# Minibinder substitutions against a CENP-V/GFA domain-containing protein

The target is a CENP-V/GFA domain-containing protein from Oleispira.

Target sequence: MTNKQALSCQCLCGQTQVAVANPPMLRFHCHCTICQDLYKQPFSDVTVMWAKDATLTQGEQVAYKRPGLLLKRGVCIQCEQPIFATMTLFPGVKLAFVPANRYDDQVRLPQVTAHIFYHRRQSDSDDGLLKVKGFMKSELAISWLIVKSAFTQLFMR

Starting minibinder sequence: QSMKEIIEIVGRAMRERLREMIREARRAYEEGDYKKAKFYIEEVISLIFIAHPVMFELHKMLRAQQ

Predicted complex (target, then binder):
Amino acid sequence: MTNKQALSCQCLCGQTQVAVANPPMLRFHCHCTICQDLYKQPFSDVTVMWAKDATLTQGEQVAYKRPGLLLKRGVCIQCEQPIFATMTLFPGVKLAFVPANRYDDQVRLPQVTAHIFYHRRQSDSDDGLLKVKGFMKSELAISWLIVKSAFTQLFMR
Amino acid sequence: QSMKEIIEIVGRAMRERLREMIREARRAYEEGDYKKAKFYIEEVISLIFIAHPVMFELHKMLRAQQ
Repeated sequence: MTNKQALSCQCLCGQTQVAVANPPMLRFHCHCTICQDLYKQPFSDVTVMWAKDATLTQGEQVAYKRPGLLLKRGVCIQCEQPIFATMTLFPGVKLAFVPANRYDDQVRLPQVTAHIFYHRRQSDSDDGLLKVKGFMKSELAISWLIVKSAFTQLFMR
Repeated sequence: QSMKEIIEIVGRAMRERLREMIREARRAYEEGDYKKAKFYIEEVISLIFIAHPVMFELHKMLRAQQ
């Protein structure tokens, strides 16, 4: 069965497209101000996967603001809306991040695990999920969630 | 791959990556771009936070071999 497992993603204007080959390992909400500015929303809803599973299949993206040494956020060159970001942990070890609302089939996405940077929230979320406040606690929590999800996926395939 | 090889590869990769990132932060500071230097140090903190659970998972794997 060809392409039945792959998830199709596109920017808001449709010109930049990404294929996600395997189900994302993790999904979380980020309330940080960078995400609020980038998405023009109270928080981002983001899926996480190995970068090799996310392929730019059409169009182009450019860096949003100053790219980091770890995290490089991309936006569609045409509509300037986010499509995917990468994080290079080590040479040859990369993660990708794709906004959940870029997927054509959002039903196939994992459930949201947590909110991070919740001290920056614009409004309360009454969803029963873990809500992590503070910069240090948020960085620690998301790092643990990512690493545990990555190891589970690596050994459960 | 043996667990010994995995530990050595992961340890070397983390050390080399941290050293590289710290060098870039220092370069930014020396150039007077203090906002960039701060930003890079925040990313060093993020990598250290990632390294911690990676070492914890490796410890679990080693314990399971006993």

All structures and binding outcomes here are computational predictions, and none has been measured.

## Variant 1

The starting design serves as the template, the best design so far. Two substitutions enter its first helix: M to L at position 14, which touches target F90, and M to Y at position 21, which rests against target L69 and L70.

The variant ranks far worse and cannot be placed reliably on the target. A rigid tyrosine ring may crowd the target's loop, but the two effects cannot be separated.

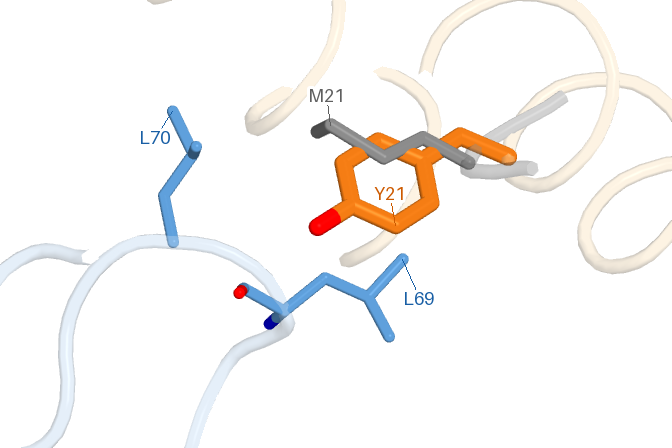
M to Y at position 21, overlaid on the template's pose near target L69 and L70, with the old side chain gray, the new one orange and target residues blue. Throughout, dashed lines are the polar contacts of just the one model drawn; only those that persist from model to model count as bonds in the text.

## Variant 2

In the binder's second helix, the substitution is K to R at position 36. The lysine lies against target R66.

Predicted affinity is essentially unchanged, and the template stays. Arginine keeps the contact and puts its charge close to R66, so exchanging one cation for another seems to offer little.

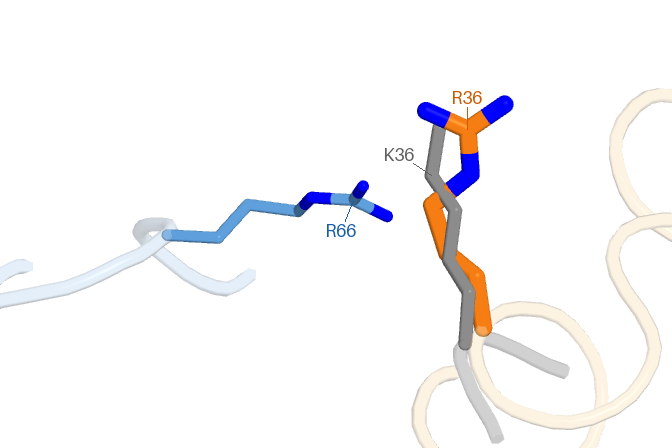
K to R at position 36, beside target R66.

## Variant 3

Next is R to L at position 17. This arginine hydrogen-bonds to the backbone of target L69, T88 and L89 and leans against L89 and F90.

The substitution is computed to be unfavorable. Leucine touches only L69. Binder V10 gains contact with target F90, but binder M14 and E24 lose their contacts, and the salt bridge from binder D33 to target R66 disappears. Arginine probably ties the target's loop and strand to the binder through hydrogen bonds that a hydrocarbon side chain cannot make.

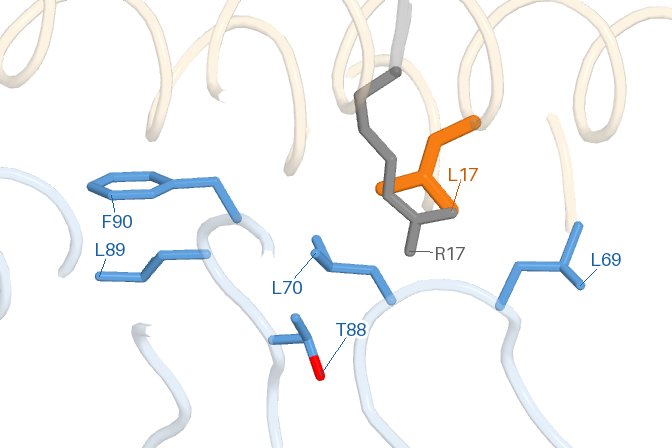
R to L at position 17, with target L69, T88, L89 and F90.

## Variant 4

This variant carries E to G at position 24, where glutamate contacts target L69.

Predicted affinity is much lower, and no dependable bound pose emerges. Glycine removes the side chain covering L69 and also tends to destabilize helices. Either effect could explain the drop.

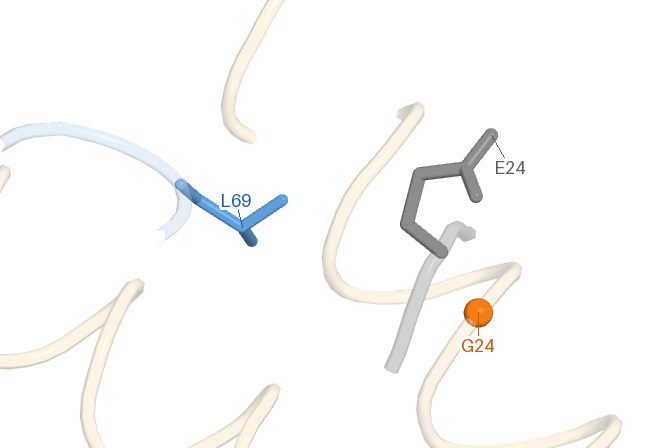
E to G at position 24, near target L69.

## Variant 5

The substitutions are M to F at position 14 and L to Y at position 47. The methionine touches target F90, while the leucine only grazes target L70, L89 and F90.

The variant ranks level with the template and is not kept. Binder F14 retains the F90 contact, and Y47 settles against L70 and L89, hydrogen-bonding to the L89 backbone. Binder R17, however, loses its own bond to that backbone and its packing with L89 and F90. The new contacts appear to replace existing ones for no net gain.

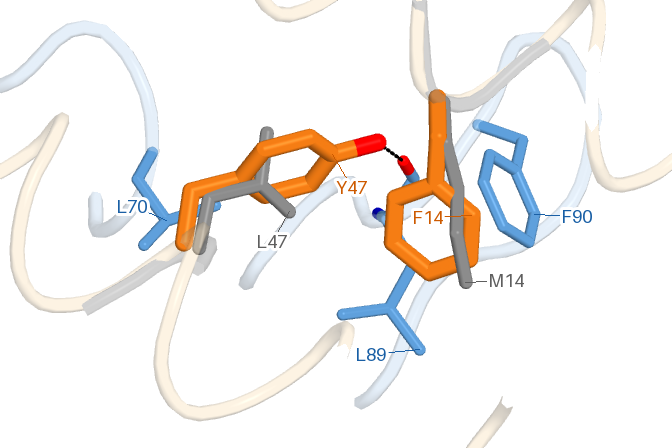
L to Y at position 47 and M to F at position 14, with target L70, L89 and F90.

## Variant 6

Near the binder's C-terminus comes M to L at position 61. The methionine meets F155 in a target helix.

Predicted affinity holds steady, so the template stands. Leucine reaches both F151 and F155, and binder L58 also meets F151. Meanwhile, binder M21 loses target L70 and binder I50 loses target S143. Either hydrophobic residue seems to suit this aromatic patch.

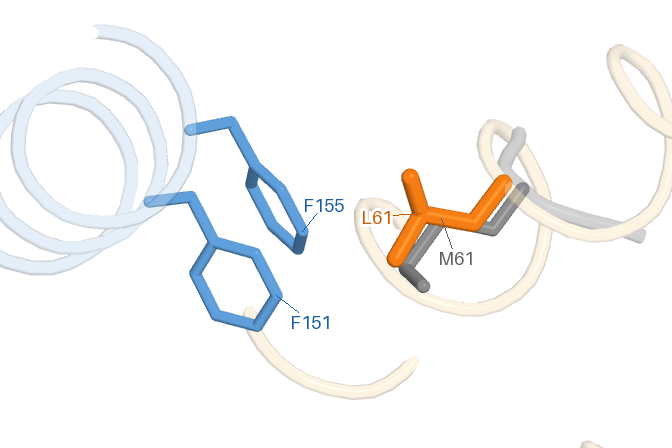
M to L at position 61, with target F151 and F155.

## Variant 7

This variant pairs E to Q at position 43 with I to L at position 45. The glutamate lies along target G68, L69 and L70 and hydrogen-bonds to the backbone of L69, L70 and L71. The isoleucine just brushes target M136.

The pair is computed to be strongly unfavorable, leaving the binding mode uncertain. A charged carboxylate accepts hydrogen bonds from backbone NH groups more strongly than a neutral amide does. That makes position 43 the likelier cause, though it is not isolated.

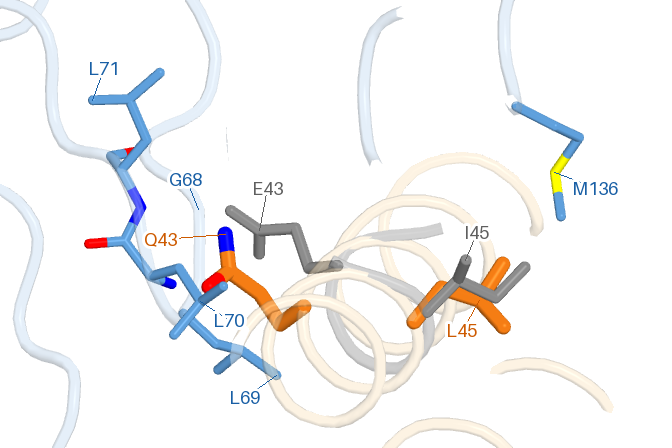
E to Q at position 43 and I to L at position 45, overlaid on the template's pose with target G68 through L71 and M136.

## Variant 8

Here K to M at position 36 accompanies E to L at position 43. The lysine touches target R66, and the glutamate bonds to the backbone of the same target loop.

The variant ranks far worse, with no trustworthy placement. Leucine might seem a match for target L69 and L70, but it would leave their backbone without a polar partner. The methionine's contribution is unknown.

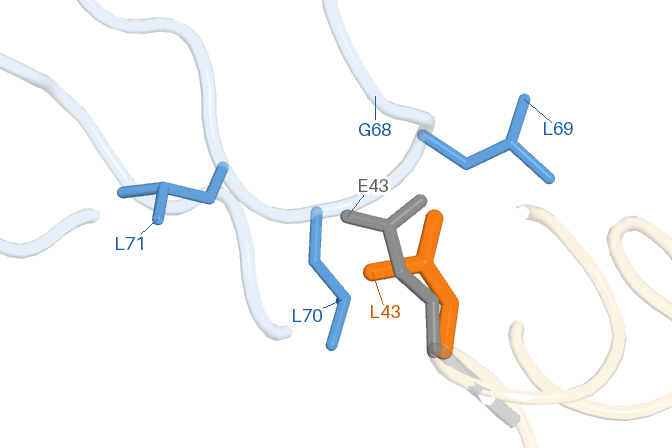
E to L at position 43, overlaid on the template's pose with target G68 through L71.

## Variant 9

The substitutions are E to Y at position 43, the loop-binding glutamate, and P to M at position 53, which nestles against target W144 and V147.

Predicted affinity falls sharply, and the complex is not modelled with confidence. Tyrosine is bulky and uncharged, probably a poor stand-in for a carboxylate. Replacing proline could also alter the shape of the binder's helix.

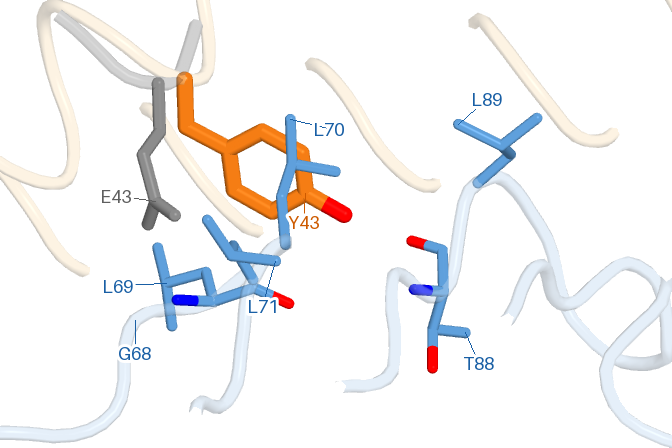
E to Y at position 43, overlaid on the template's pose with target G68 through L71, T88 and L89.

## Variant 10

This variant combines L to H at position 47 with F to Y at position 49. The leucine sits loosely beside target L70, L89 and F90, and the phenylalanine covers target M136, E139 and L140.

It ranks far below the template and yields no reliable pose. Both substitutions bring polar groups to largely hydrophobic surroundings, where shedding water may be costly.

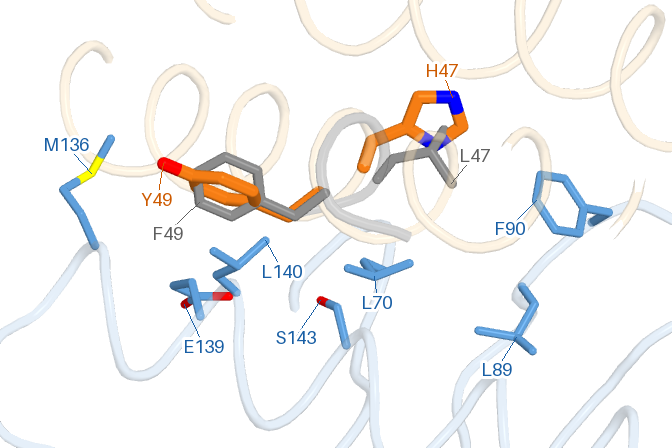
F to Y at position 49 and L to H at position 47, with target L70, L89, F90, M136, E139 and L140.

## Variant 11

R to G at position 17 comes with I to M at position 50. The arginine bonds to the target's backbone, and the isoleucine sits between target L89 and S143.

Predicted affinity is lower. Binder M50 keeps both contacts and adds target I146, while binder M61 gains target F151. Glycine makes no lasting contact, however, and binder E24 and D33 again lose their target partners. The resemblance to variant 3 suggests that removing arginine drives the decline.

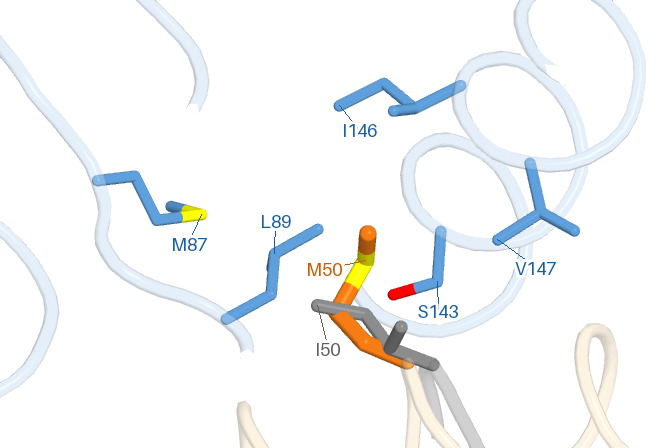
I to M at position 50, with target L89, S143 and I146.

## Variant 12

The substitutions are L to V at position 47, lightly touching target L70, L89 and F90, and F to N at position 49, whose ring rests on target M136, E139 and L140.

The combination is computed to be highly unfavorable, and its pose is unresolved. Both side chains shrink, and asparagine would probably leave the hydrophobic face of the target helix uncovered. As in variant 10, neither position can be blamed alone.

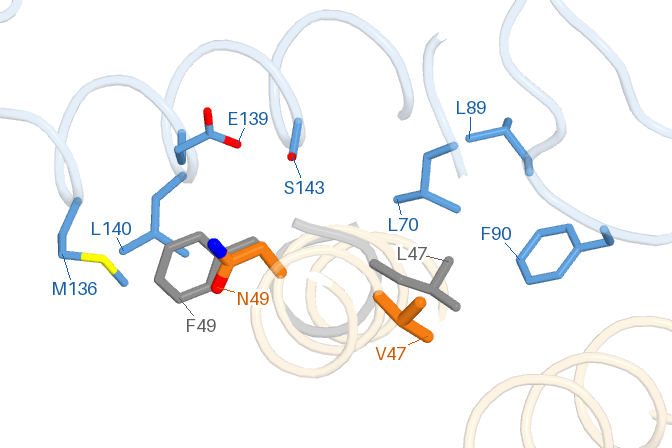
F to N at position 49 and L to V at position 47, with target L70, L89, F90, M136, E139 and L140.

## Variant 13

This variant joins F to L at position 39 with E to D at position 43. The phenylalanine contacts target R66 and G68, and the glutamate bonds to the backbone of target L69 through L71.

The variant ranks better and becomes the template. Binder L39 touches G68, while D43 keeps only the backbone bond to L69 and lies against L69 and L70. Binder Y40 gains target G68 and binder P53 gains target S143. Binder K36 and I50 lose their contacts with target R66 and S143, respectively, and the bond from binder S46 to target E139 disappears.

Unlike glutamine, leucine and tyrosine, aspartate preserves the carboxylate. The two smaller side chains may let the loop seat more comfortably, but neither earns the credit alone.

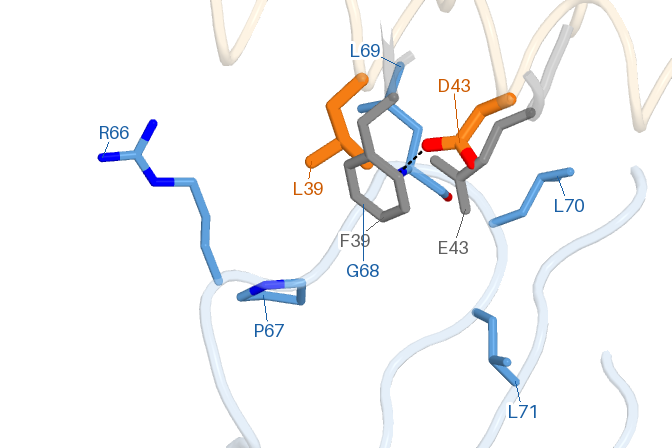
E to D at position 43 and F to L at position 39, with target R66 through L71.

## Variant 14

The new template receives R to F at position 17 and E to D at position 57. The arginine bonds to the backbone of target L69 and T88 and touches T88, L89 and F90. The glutamate lies against target F151.

Predicted affinity is far lower, with no credible bound arrangement. Phenylalanine cannot supply arginine's hydrogen bonds, consistent with the earlier losses at position 17. The shorter aspartate may also contribute.

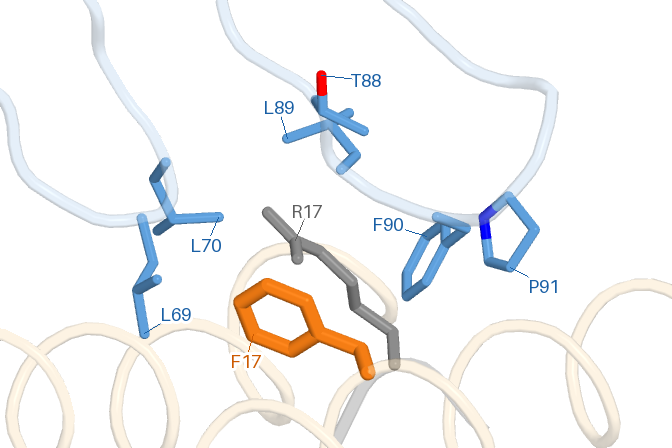
R to F at position 17, overlaid on the template's pose with target L69, T88, L89 and F90.

## Variant 15

The substitution is E to K at position 42. This glutamate touched target F135 in the starting design but has no persistent partner in the template.

The charge reversal is computed to be favorable and is carried forward. Lysine has no persistent target partner either. Binder V10 gains target F90, and binder L39 and Y40 gain target P67. Binder R17 loses packing with target T88, binder M21 loses target L70, and the D33 salt bridge disappears. These contacts do not explain the gain, though longer-range electrostatics might.

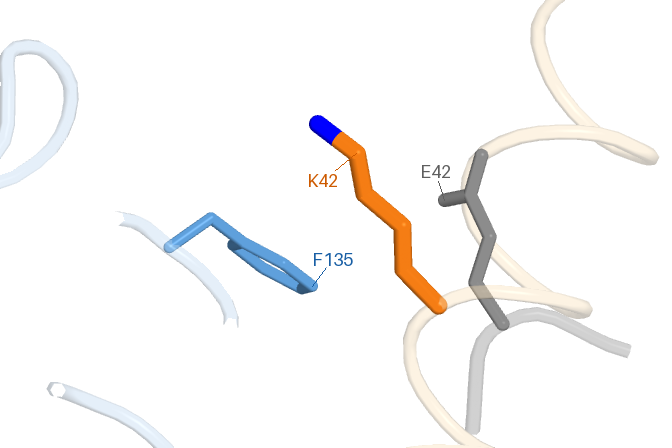
E to K at position 42, near target F135.

## Variant 16

This variant has R to M at position 17 and I to R at position 50. The arginine bonds to the backbone of target L69 and T88 and touches L89 and F90. The isoleucine contacts target L89 and S143.

It ranks much worse. Binder M17 lies against target T88 and P91 without the backbone bonds, and binder A13 and M14 also meet P91. Binder R50 touches target M87 and L89 and forms a salt bridge with E139, while binder L39 and Y40 lose target P67. The salt bridge apparently cannot offset the lost anchor, and a charge at position 50 may carry its own burial cost.

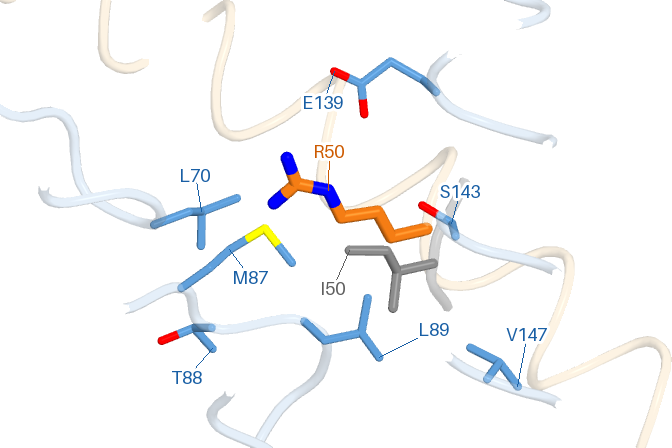
I to R at position 50, with target M87, L89, E139 and S143.

## Variant 17

M to L at position 14 is paired with V to I at position 54. The methionine touches target F90, and the valine touches target V147.

Predicted affinity is higher, making this variant the template. Both residues keep the same partners, so any explanation is tentative. Isoleucine's extra carbon may fill space beside V147, or leucine may fit F90 more snugly. Leucine's tolerance here also points to the tyrosine as the likelier problem in variant 1.

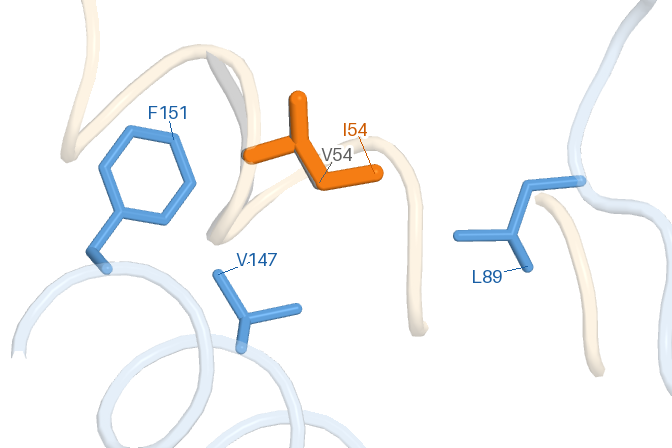
V to I at position 54, with target L89, V147 and F151.

## Variant 18

The substitutions are M to I at position 21, beside target L69, and L to F at position 58, beside target F151.

The ranking scarcely moves, and the template is retained. Binder I21 keeps L69, F58 spans F151 and F155, and binder I50 gains target V147. As in variant 6, extra contact with this aromatic patch brings no evident predicted benefit.

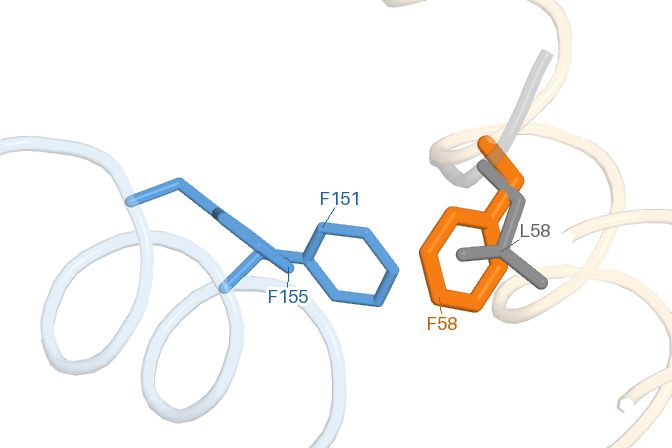
L to F at position 58, with target F151 and F155.

## What the predictions favor

The best design is variant 17, which ranks far better than the start and has a confidently modelled interface. It carries M to L at position 14, F to L at 39, E to K at 42, E to D at 43 and V to I at 54.

Final sequence: QSMKEIIEIVGRALRERLREMIREARRAYEEGDYKKAKLYIKDVISLIFIAHPIMFELHKMLRAQQ

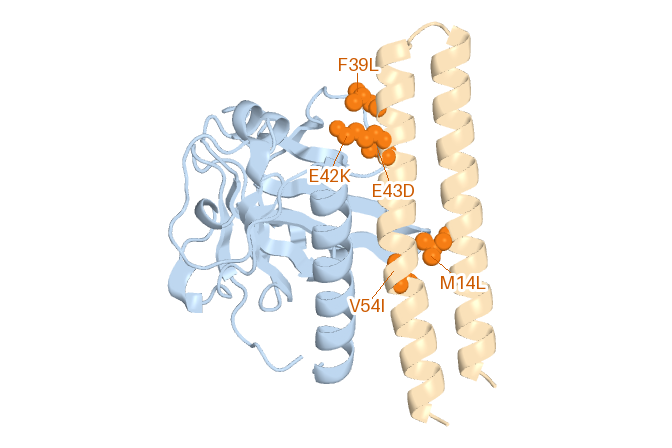
The final complex, with the target pale blue, the binder pale orange and side chains that differ from the start as orange spheres.

The predictions favor two polar anchors on the target's backbone: arginine at binder position 17, bonding to L69 and T88, and a carboxylate at position 43, bonding to L69. Every variant lacking either ranks worse, although most carry a second substitution.

Around these anchors, hydrophobic side chains are favored. Binder V10, A13 and L14 cover target F90, while M21, L39 and Y40 meet the target's P67 to L69 loop. Binder L47 and I50 contact target L89. Along the target helix, binder F49 covers M136, P53 and F56 meet W144, and I54 meets V147. Binder L58 and M61 reach the F151 and F155 patch, where alternative hydrophobic residues show no advantage. Lysine is preferred to glutamate at binder position 42, for unclear reasons.

The predictions argue against losing either anchor or placing glycine at binder position 24. Less certainly, because these substitutions come in pairs, they disfavor tyrosine at 21, polar replacements at 49 and arginine at 50. The favorable variants keep both anchors and either adjust side-chain size and shape modestly or change a charge outside the direct contacts.